The target is ribonuclease VapC from Spirochaetota.

Target sequence: MILIDSSAWIEYYRPDGLAEIKKAVSFAIQENTAAVNGIVKVEILVFSSNKGDYKKLLSDFASFHWLELKQDVFDLASEMGRELRRKGITIPATDLIIAACARVNNTSLIHFDNHFEKIAQFYSLQTISPLRKHKKN

Starting minibinder sequence: SMTAAELLQKMWRLSADQLVNGGDVEDLIAELRSILKQIKKKADKATYERYKATLDRIIKMFRSQ

All structures and outcomes here are computed predictions, and none has been tested at the bench.

Step 1 is Q9D+D17E, after which the binder is predicted to hold the target more tightly than the starting design does. Both substitutions lie on binder helix 1. D9 keeps the hydrogen bond to the backbone of target M1 but no longer packs against that residue. Binder E17 keeps the salt bridge to target R132, and its longer side chain may reach the arginine more easily, though the two effects cannot be separated. This variant becomes the reference, the design on which new substitutions are made and against which they are judged.

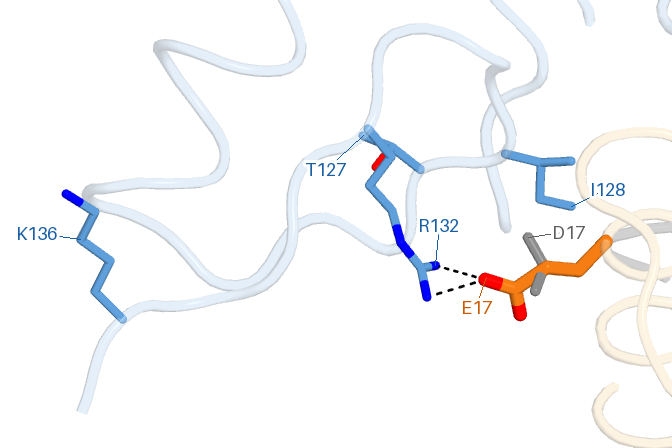
Binder D17E beside target T127, I128, R132 and K136, with the old side chain in gray, the new one in orange and target residues in blue. In every panel, a dashed line is a polar contact in that particular model; only those that persist from model to model count as bonds in the text.

In step 2, S15A+E17D is expected to lower affinity for the target. Binder A15 lies against target F27 as the serine does, and binder D17 still pairs with target R132, but binder A16 loses contact with target I128. The shorter acid may shift helix 1 to keep its salt bridge, which would fit step 1, although A15 could also contribute. The reference stays.

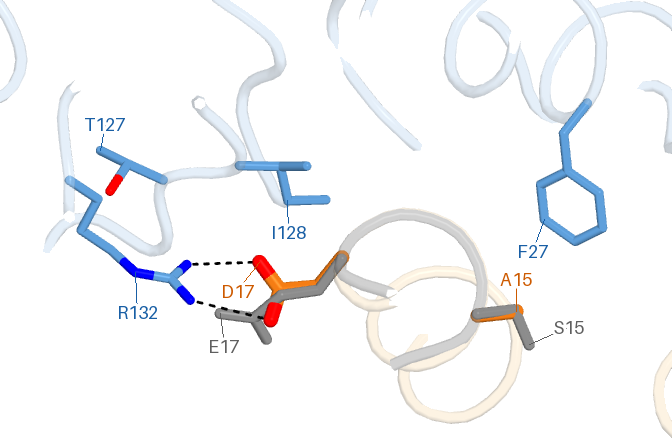
Binder E17D and S15A with target F27, T127, I128 and R132.

Step 3 tries W12K+V20F, and the binder's modelled hold on the target loosens sharply. In the reference, binder W12 covers target I2, F27, E31 and T33, while binder V20 sits against target I128, S129 and P130. The variant has no reliable placement, so its contacts are unknown. Lysine probably replaces a broad aromatic surface poorly, and phenylalanine may be too bulky for the valine's site. Neither is kept.

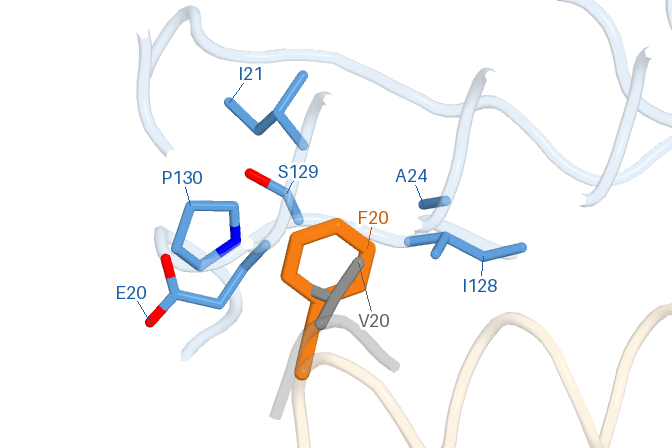
Binder V20F among target E20, I21, A24, I128, S129 and P130.

Step 4, E17W+L19V+V20Y+R57Y, is predicted to destabilize the complex greatly. It removes the charges that link binder E17 to target R132 and binder R57, on helix 3, to target E31. It also shortens binder L19, which rests on target K23, A24 and F27, and puts another ring in place of binder V20. No dependable binding geometry emerges, so lost charge pairing and poor fit are only possible causes. The set is dropped.

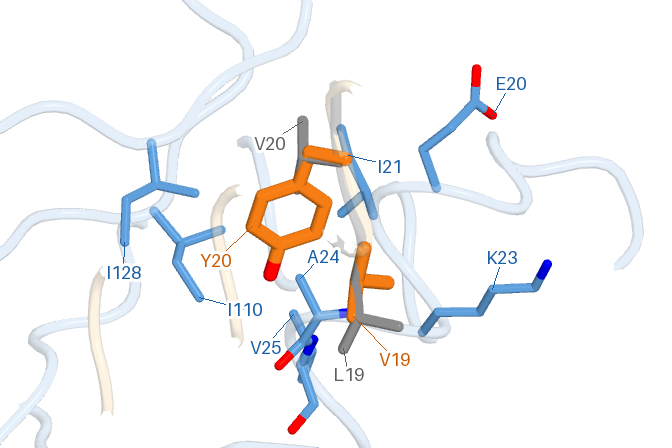
Binder V20Y and L19V, overlaid on the reference pose, near target E20, I21, K23, A24 and I128.

With R13G+L19Y in step 5, the computed association seems to deteriorate badly. Binder R13 in the reference lies along target S108, Q126 and I128 and hydrogen-bonds to Q126. Glycine has no side chain to do this and tends to weaken helices, while tyrosine may crowd the leucine's place beside target A24 and F27. These are inferences, since the variant's position on the target is uncertain. The reference stands.

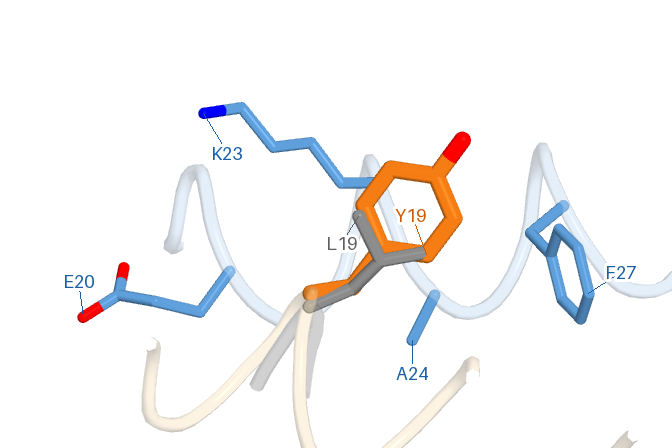
Binder L19Y, overlaid on the reference pose, with target E20, K23, A24 and F27.

Step 6 makes K10L+W12Y, and the reference is predicted to be far outperformed as a binder. Binder Y12 keeps the tryptophan's packing against target F27, E31 and T33, gives up target I2, and adds a hydrogen bond to target E31. A ring with a hydroxyl plausibly suits this nonpolar patch edged by an acid. Binder position 10 has no lasting target contact either way, but leucine could help helix 1 itself, so tyrosine cannot take sole credit. Both enter the new reference.

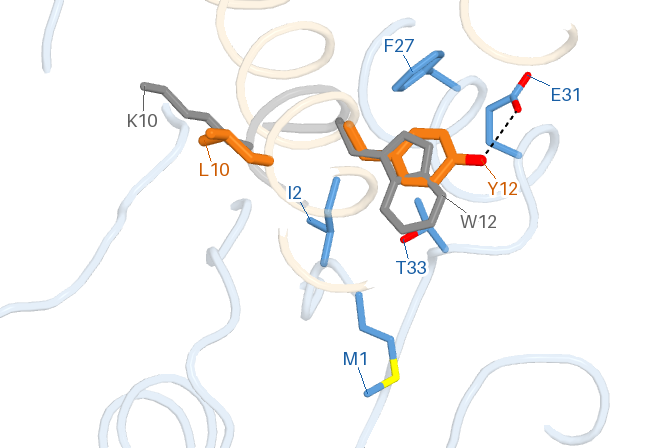
Binder W12Y and K10L with target M1, I2, F27, E31 and T33.

After V20R+N21Q in step 7, the binder is expected to grip the target much more loosely than the reference does. Binder V20 fits against target I128, S129 and P130, whereas binder N21 only grazes the latter two. The variant cannot be placed with confidence. A long, charged arginine on this largely nonpolar stretch of loop looks the likelier cause, and both substitutions are set aside.

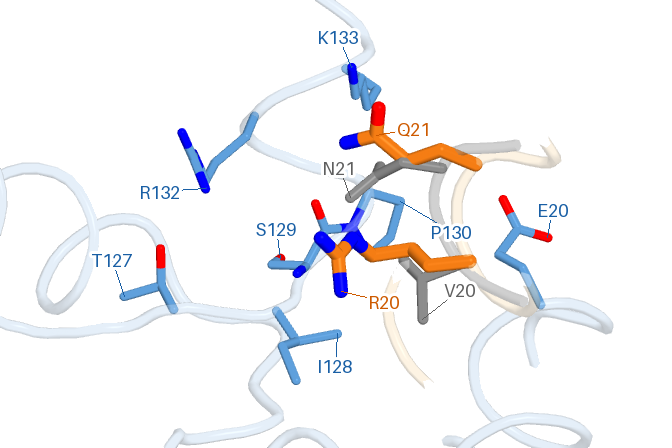
Binder V20R and N21Q, overlaid on the reference pose, near target E20, I128, S129, P130 and R132.

In step 8, R13G+L19D is expected to lower affinity steeply. Glycine again removes the binder side chain that meets target S108 and hydrogen-bonds to target Q126. Aspartate puts a charge where binder L19 covers target K23, A24 and F27, and shielding it from water may cost more than the nearby lysine repays. No trustworthy complex is available to check this, and the reference is retained.

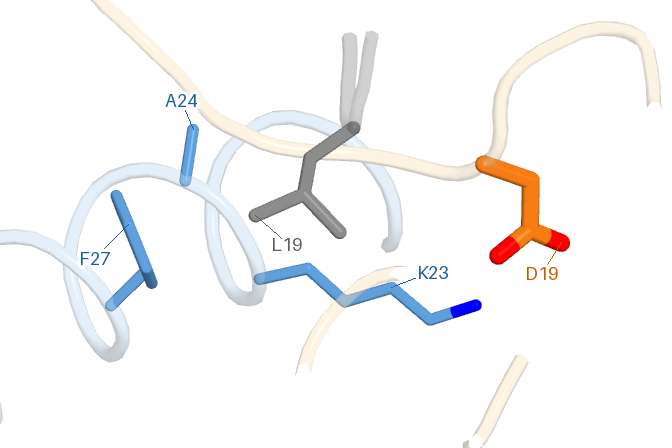
Binder L19D, overlaid on the reference pose, beside target K23, A24 and F27.

Step 9 introduces D9F+Y12A, and the predicted hold becomes far looser. In the reference, binder D9 hydrogen-bonds to the backbone of target M1, which a phenylalanine side chain cannot do. Alanine lacks both the ring that binder Y12 lays over target F27 and T33 and the hydroxyl it offers target E31. Either loss could explain why the variant finds no clear binding mode. It is discarded.

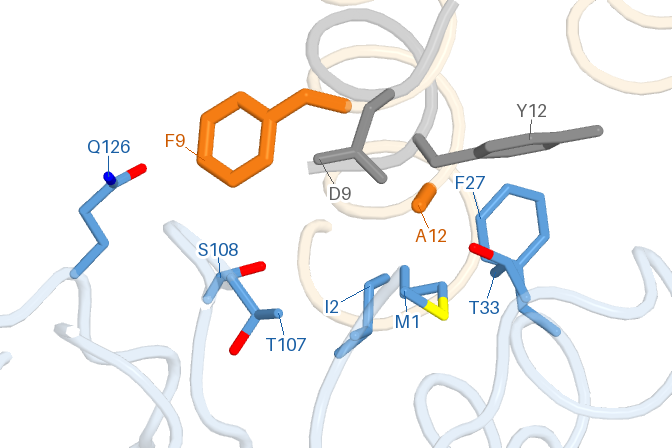
Binder D9F and Y12A, overlaid on the reference pose, with target M1, I2, F27 and T33.

Step 10, L19F+M61F, strongly destabilizes the modelled complex. Binder F19 meets the same target residues as the leucine, K23, A24 and F27, and binder F61 on helix 3 keeps target F27 and adds target Q30. Binder E17 now touches target I128 and binder V20 touches target E20, but binder Y12 loses its hydrogen bond to target E31. The larger rings may shift the binder into a broader but poorer fit. Neither is carried forward.

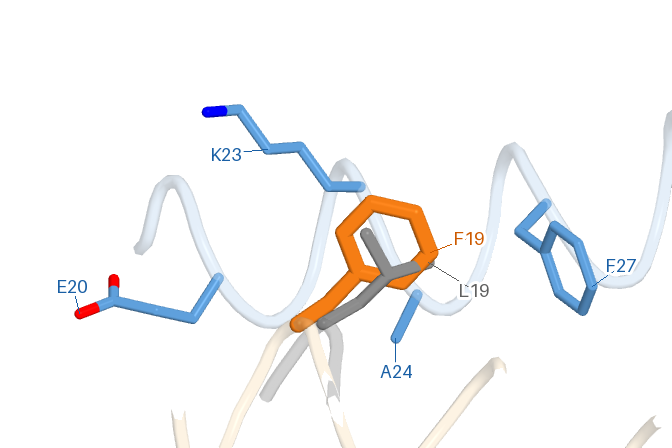
Binder L19F against target E20, K23, A24 and F27.

With L19M+R57M in step 11, the predicted association appears to worsen severely. Methionine cannot replace the salt bridge from binder R57 to target E31. At binder position 19 it stays nonpolar but is more flexible than leucine, and may settle less well on target K23, A24 and F27. The bound arrangement is too uncertain to show which matters more. The reference is unchanged.

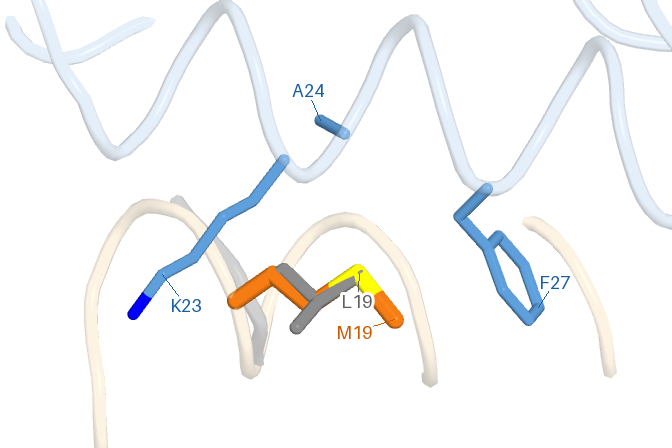
Binder L19M with target K23, A24 and F27.

Step 12 makes M2L+Y12Q, and the reference is predicted to remain much the better binder. Binder M2 sits in a loop with no persistent target contact, so suspicion falls on position 12. Glutamine could in principle hydrogen-bond to target E31, but it has no ring to lay against target F27 and T33. The variant yields no reliable contacts and is not kept.

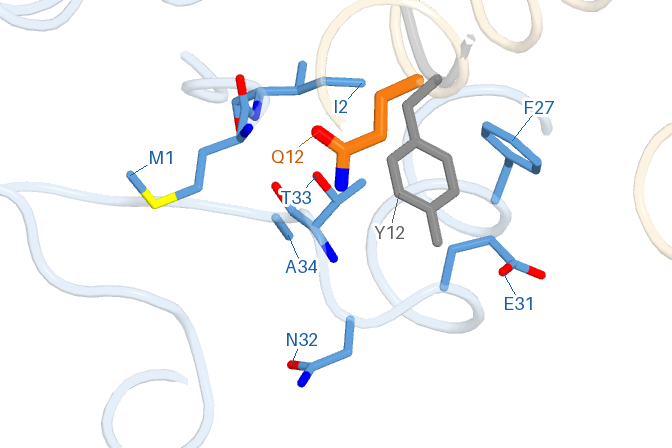
Binder Y12Q, overlaid on the reference pose, near target I2, F27, E31 and T33.

After V20M+T54W in step 13, the modelled binder holds on far more loosely than the reference. Binder M20 keeps the valine's contacts and also reaches target E20, I21 and A24. On helix 3, where binder T54 only brushes target E31, W54 hydrogen-bonds to that acid and leans on target F27. Binder A16 gains contact with F27 too, but binder I58 loses it, and binder Y12 loses its bond to E31. Tryptophan may be displacing better interactions, so added contact need not help. The reference stays.

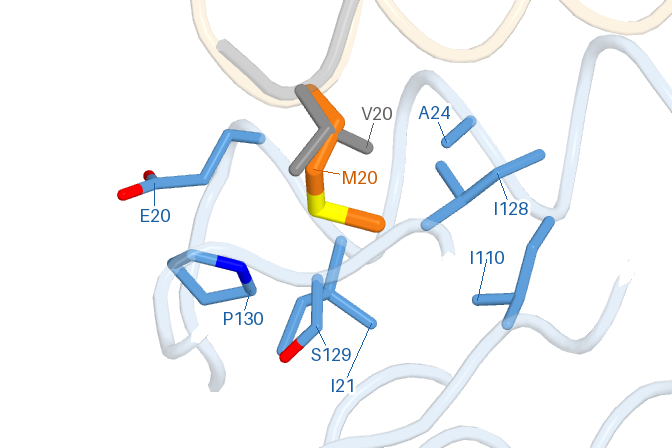
Binder V20M among target E20, I21, A24, I110, I128, S129 and P130.

In step 14, L36I+E49K+T54A+I59V is expected to raise affinity. Binder position 36 on helix 2 and positions 49 and 59 on helix 3 have no sustained target contact before or after, and binder A54 skims target E31 just as the threonine does. The contacts do not explain the gain. Better internal packing or alanine's preference for helices could contribute. All four substitutions pass into the new reference.

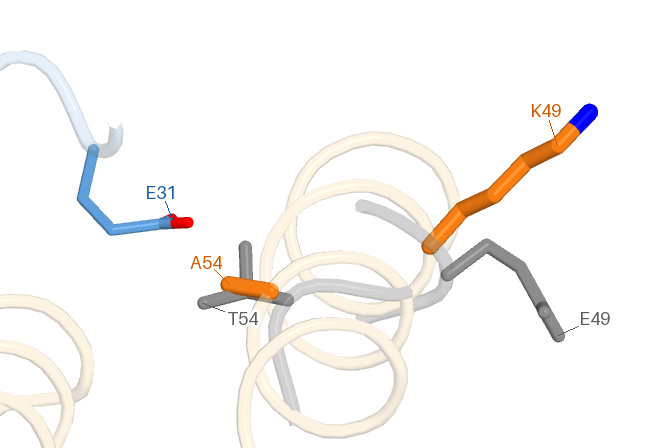
Binder T54A and E49K with target E31.

Step 15 tries Y12R+A54Q, and the computed hold weakens drastically. Arginine might pair with target E31, but it probably cannot reproduce the packing of binder Y12 on target F27 and T33. Glutamine adds bulk at binder position 54, on the edge of the same acid. With no convincing placement of the variant, neither explanation can be confirmed, and the pair is dropped.

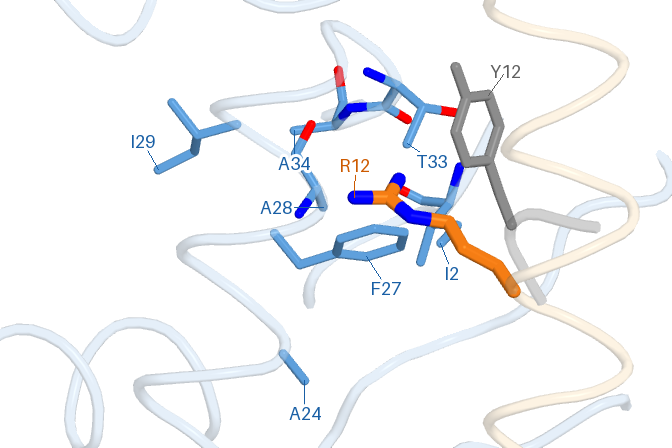
Binder Y12R, overlaid on the reference pose, near target I2, A24, F27, A28 and T33.

Step 16, A16S+A54K, is predicted to make the complex much less stable. Binder A16 sits against both target F27 and I128, whereas S16 keeps only I128. A hydroxyl may be poorly tolerated between these nonpolar side chains. Binder K54 makes only glancing contact with target E31 and forms no salt bridge despite the opposite charges. Either substitution may be responsible, and the reference keeps both alanines.

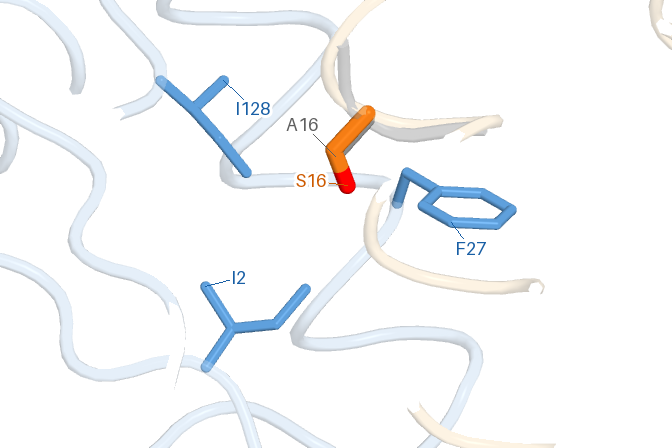
Binder A16S beside target I2, F27 and I128.

With Y12N+M61F in step 17, the modelled association seems to fall off sharply. Binder Y12 and M61 both rest on target F27 in the reference. Asparagine is probably too short and polar to cover the tyrosine's patch, and phenylalanine may fit less readily than flexible methionine, in line with step 10. The variant's own contacts are unresolved, and the reference stands.

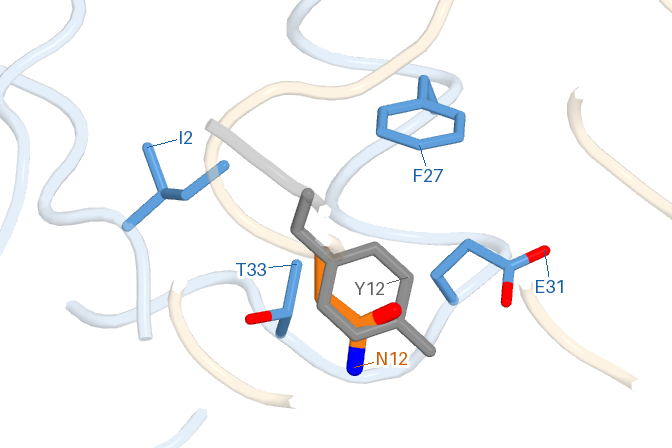
Binder Y12N, overlaid on the reference pose, with target I2, F27, E31 and T33.

Step 18 makes Y12H+S15G+E17D+M61K, and the reference is expected to be the better binder by a wide margin. Binder Y12, S15 and M61 all touch target F27, and they give way to a smaller polar ring, a helix-weakening glycine and a charge. Binder E17, which lies on target I128 and pairs with target R132, is shortened as in step 2. No secure binding mode is found, and several losses may add together. None is kept.

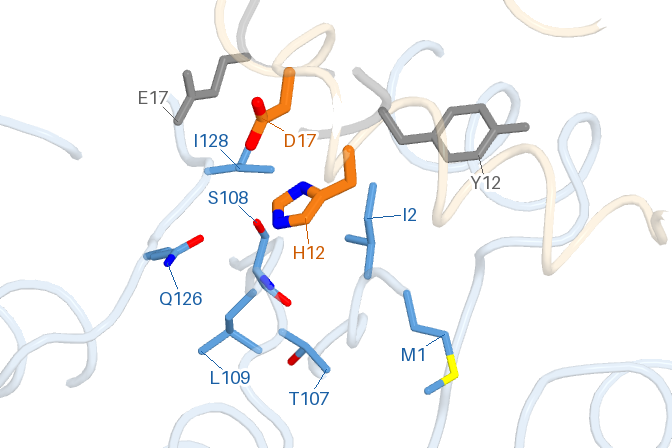
Binder Y12H and E17D, overlaid on the reference pose, near target M1, I2, S108, Q126 and I128.

The best design overall is the reference from step 14, which carries Q9D+K10L+W12Y+D17E+L36I+E49K+T54A+I59V. It is predicted to bind far better than the starting design, with a confidently modelled interface.

Final sequence: SMTAAELLDLMYRLSAEQLVNGGDVEDLIAELRSIIKQIKKKADKATYKRYKAALDRIVKMFRSQ

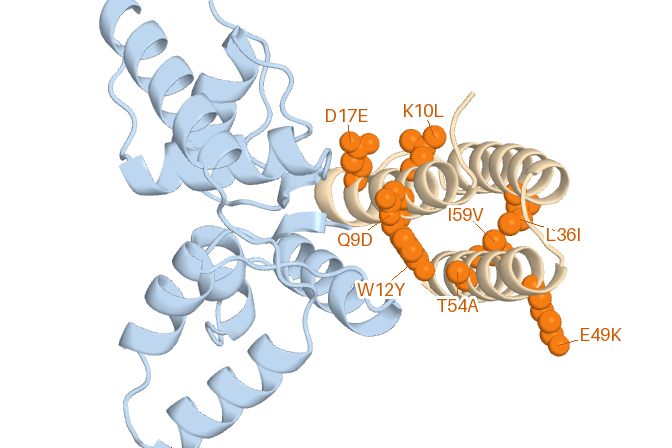
The whole final complex, with the target in pale blue, the binder in pale orange and side chains that differ from the start as orange spheres.

The predictions favor a binder that surrounds target F27 using Y12, S15, A16 and L19 from helix 1 and I58 and M61 from helix 3. Because every step changes several residues, preferences at single positions are inferred. Binder position 12 does best with tyrosine, a ring that also hydrogen-bonds to target E31. The binder's nonpolar side chains appear to need the appropriate size: alanine at 16 between target F27 and I128, leucine at 19, compact valine at 20 against target I128 to P130, and methionine at 61.

Around this core, the favored polar links run from binder D9 to the backbone of target M1, binder R13 to target Q126, binder E17 to target R132, and binder R57 to target E31. Binder position 54 seems best left small, and substitutions away from the interface may also help. The predictions argue against removing these links, placing glycine in helix 1, losing the large aromatic ring at 12, putting polar or charged groups at 16, 19, 20 or 61, and adding bulk at 19, 20, 54 or 61, even when the larger side chain touches more of the target.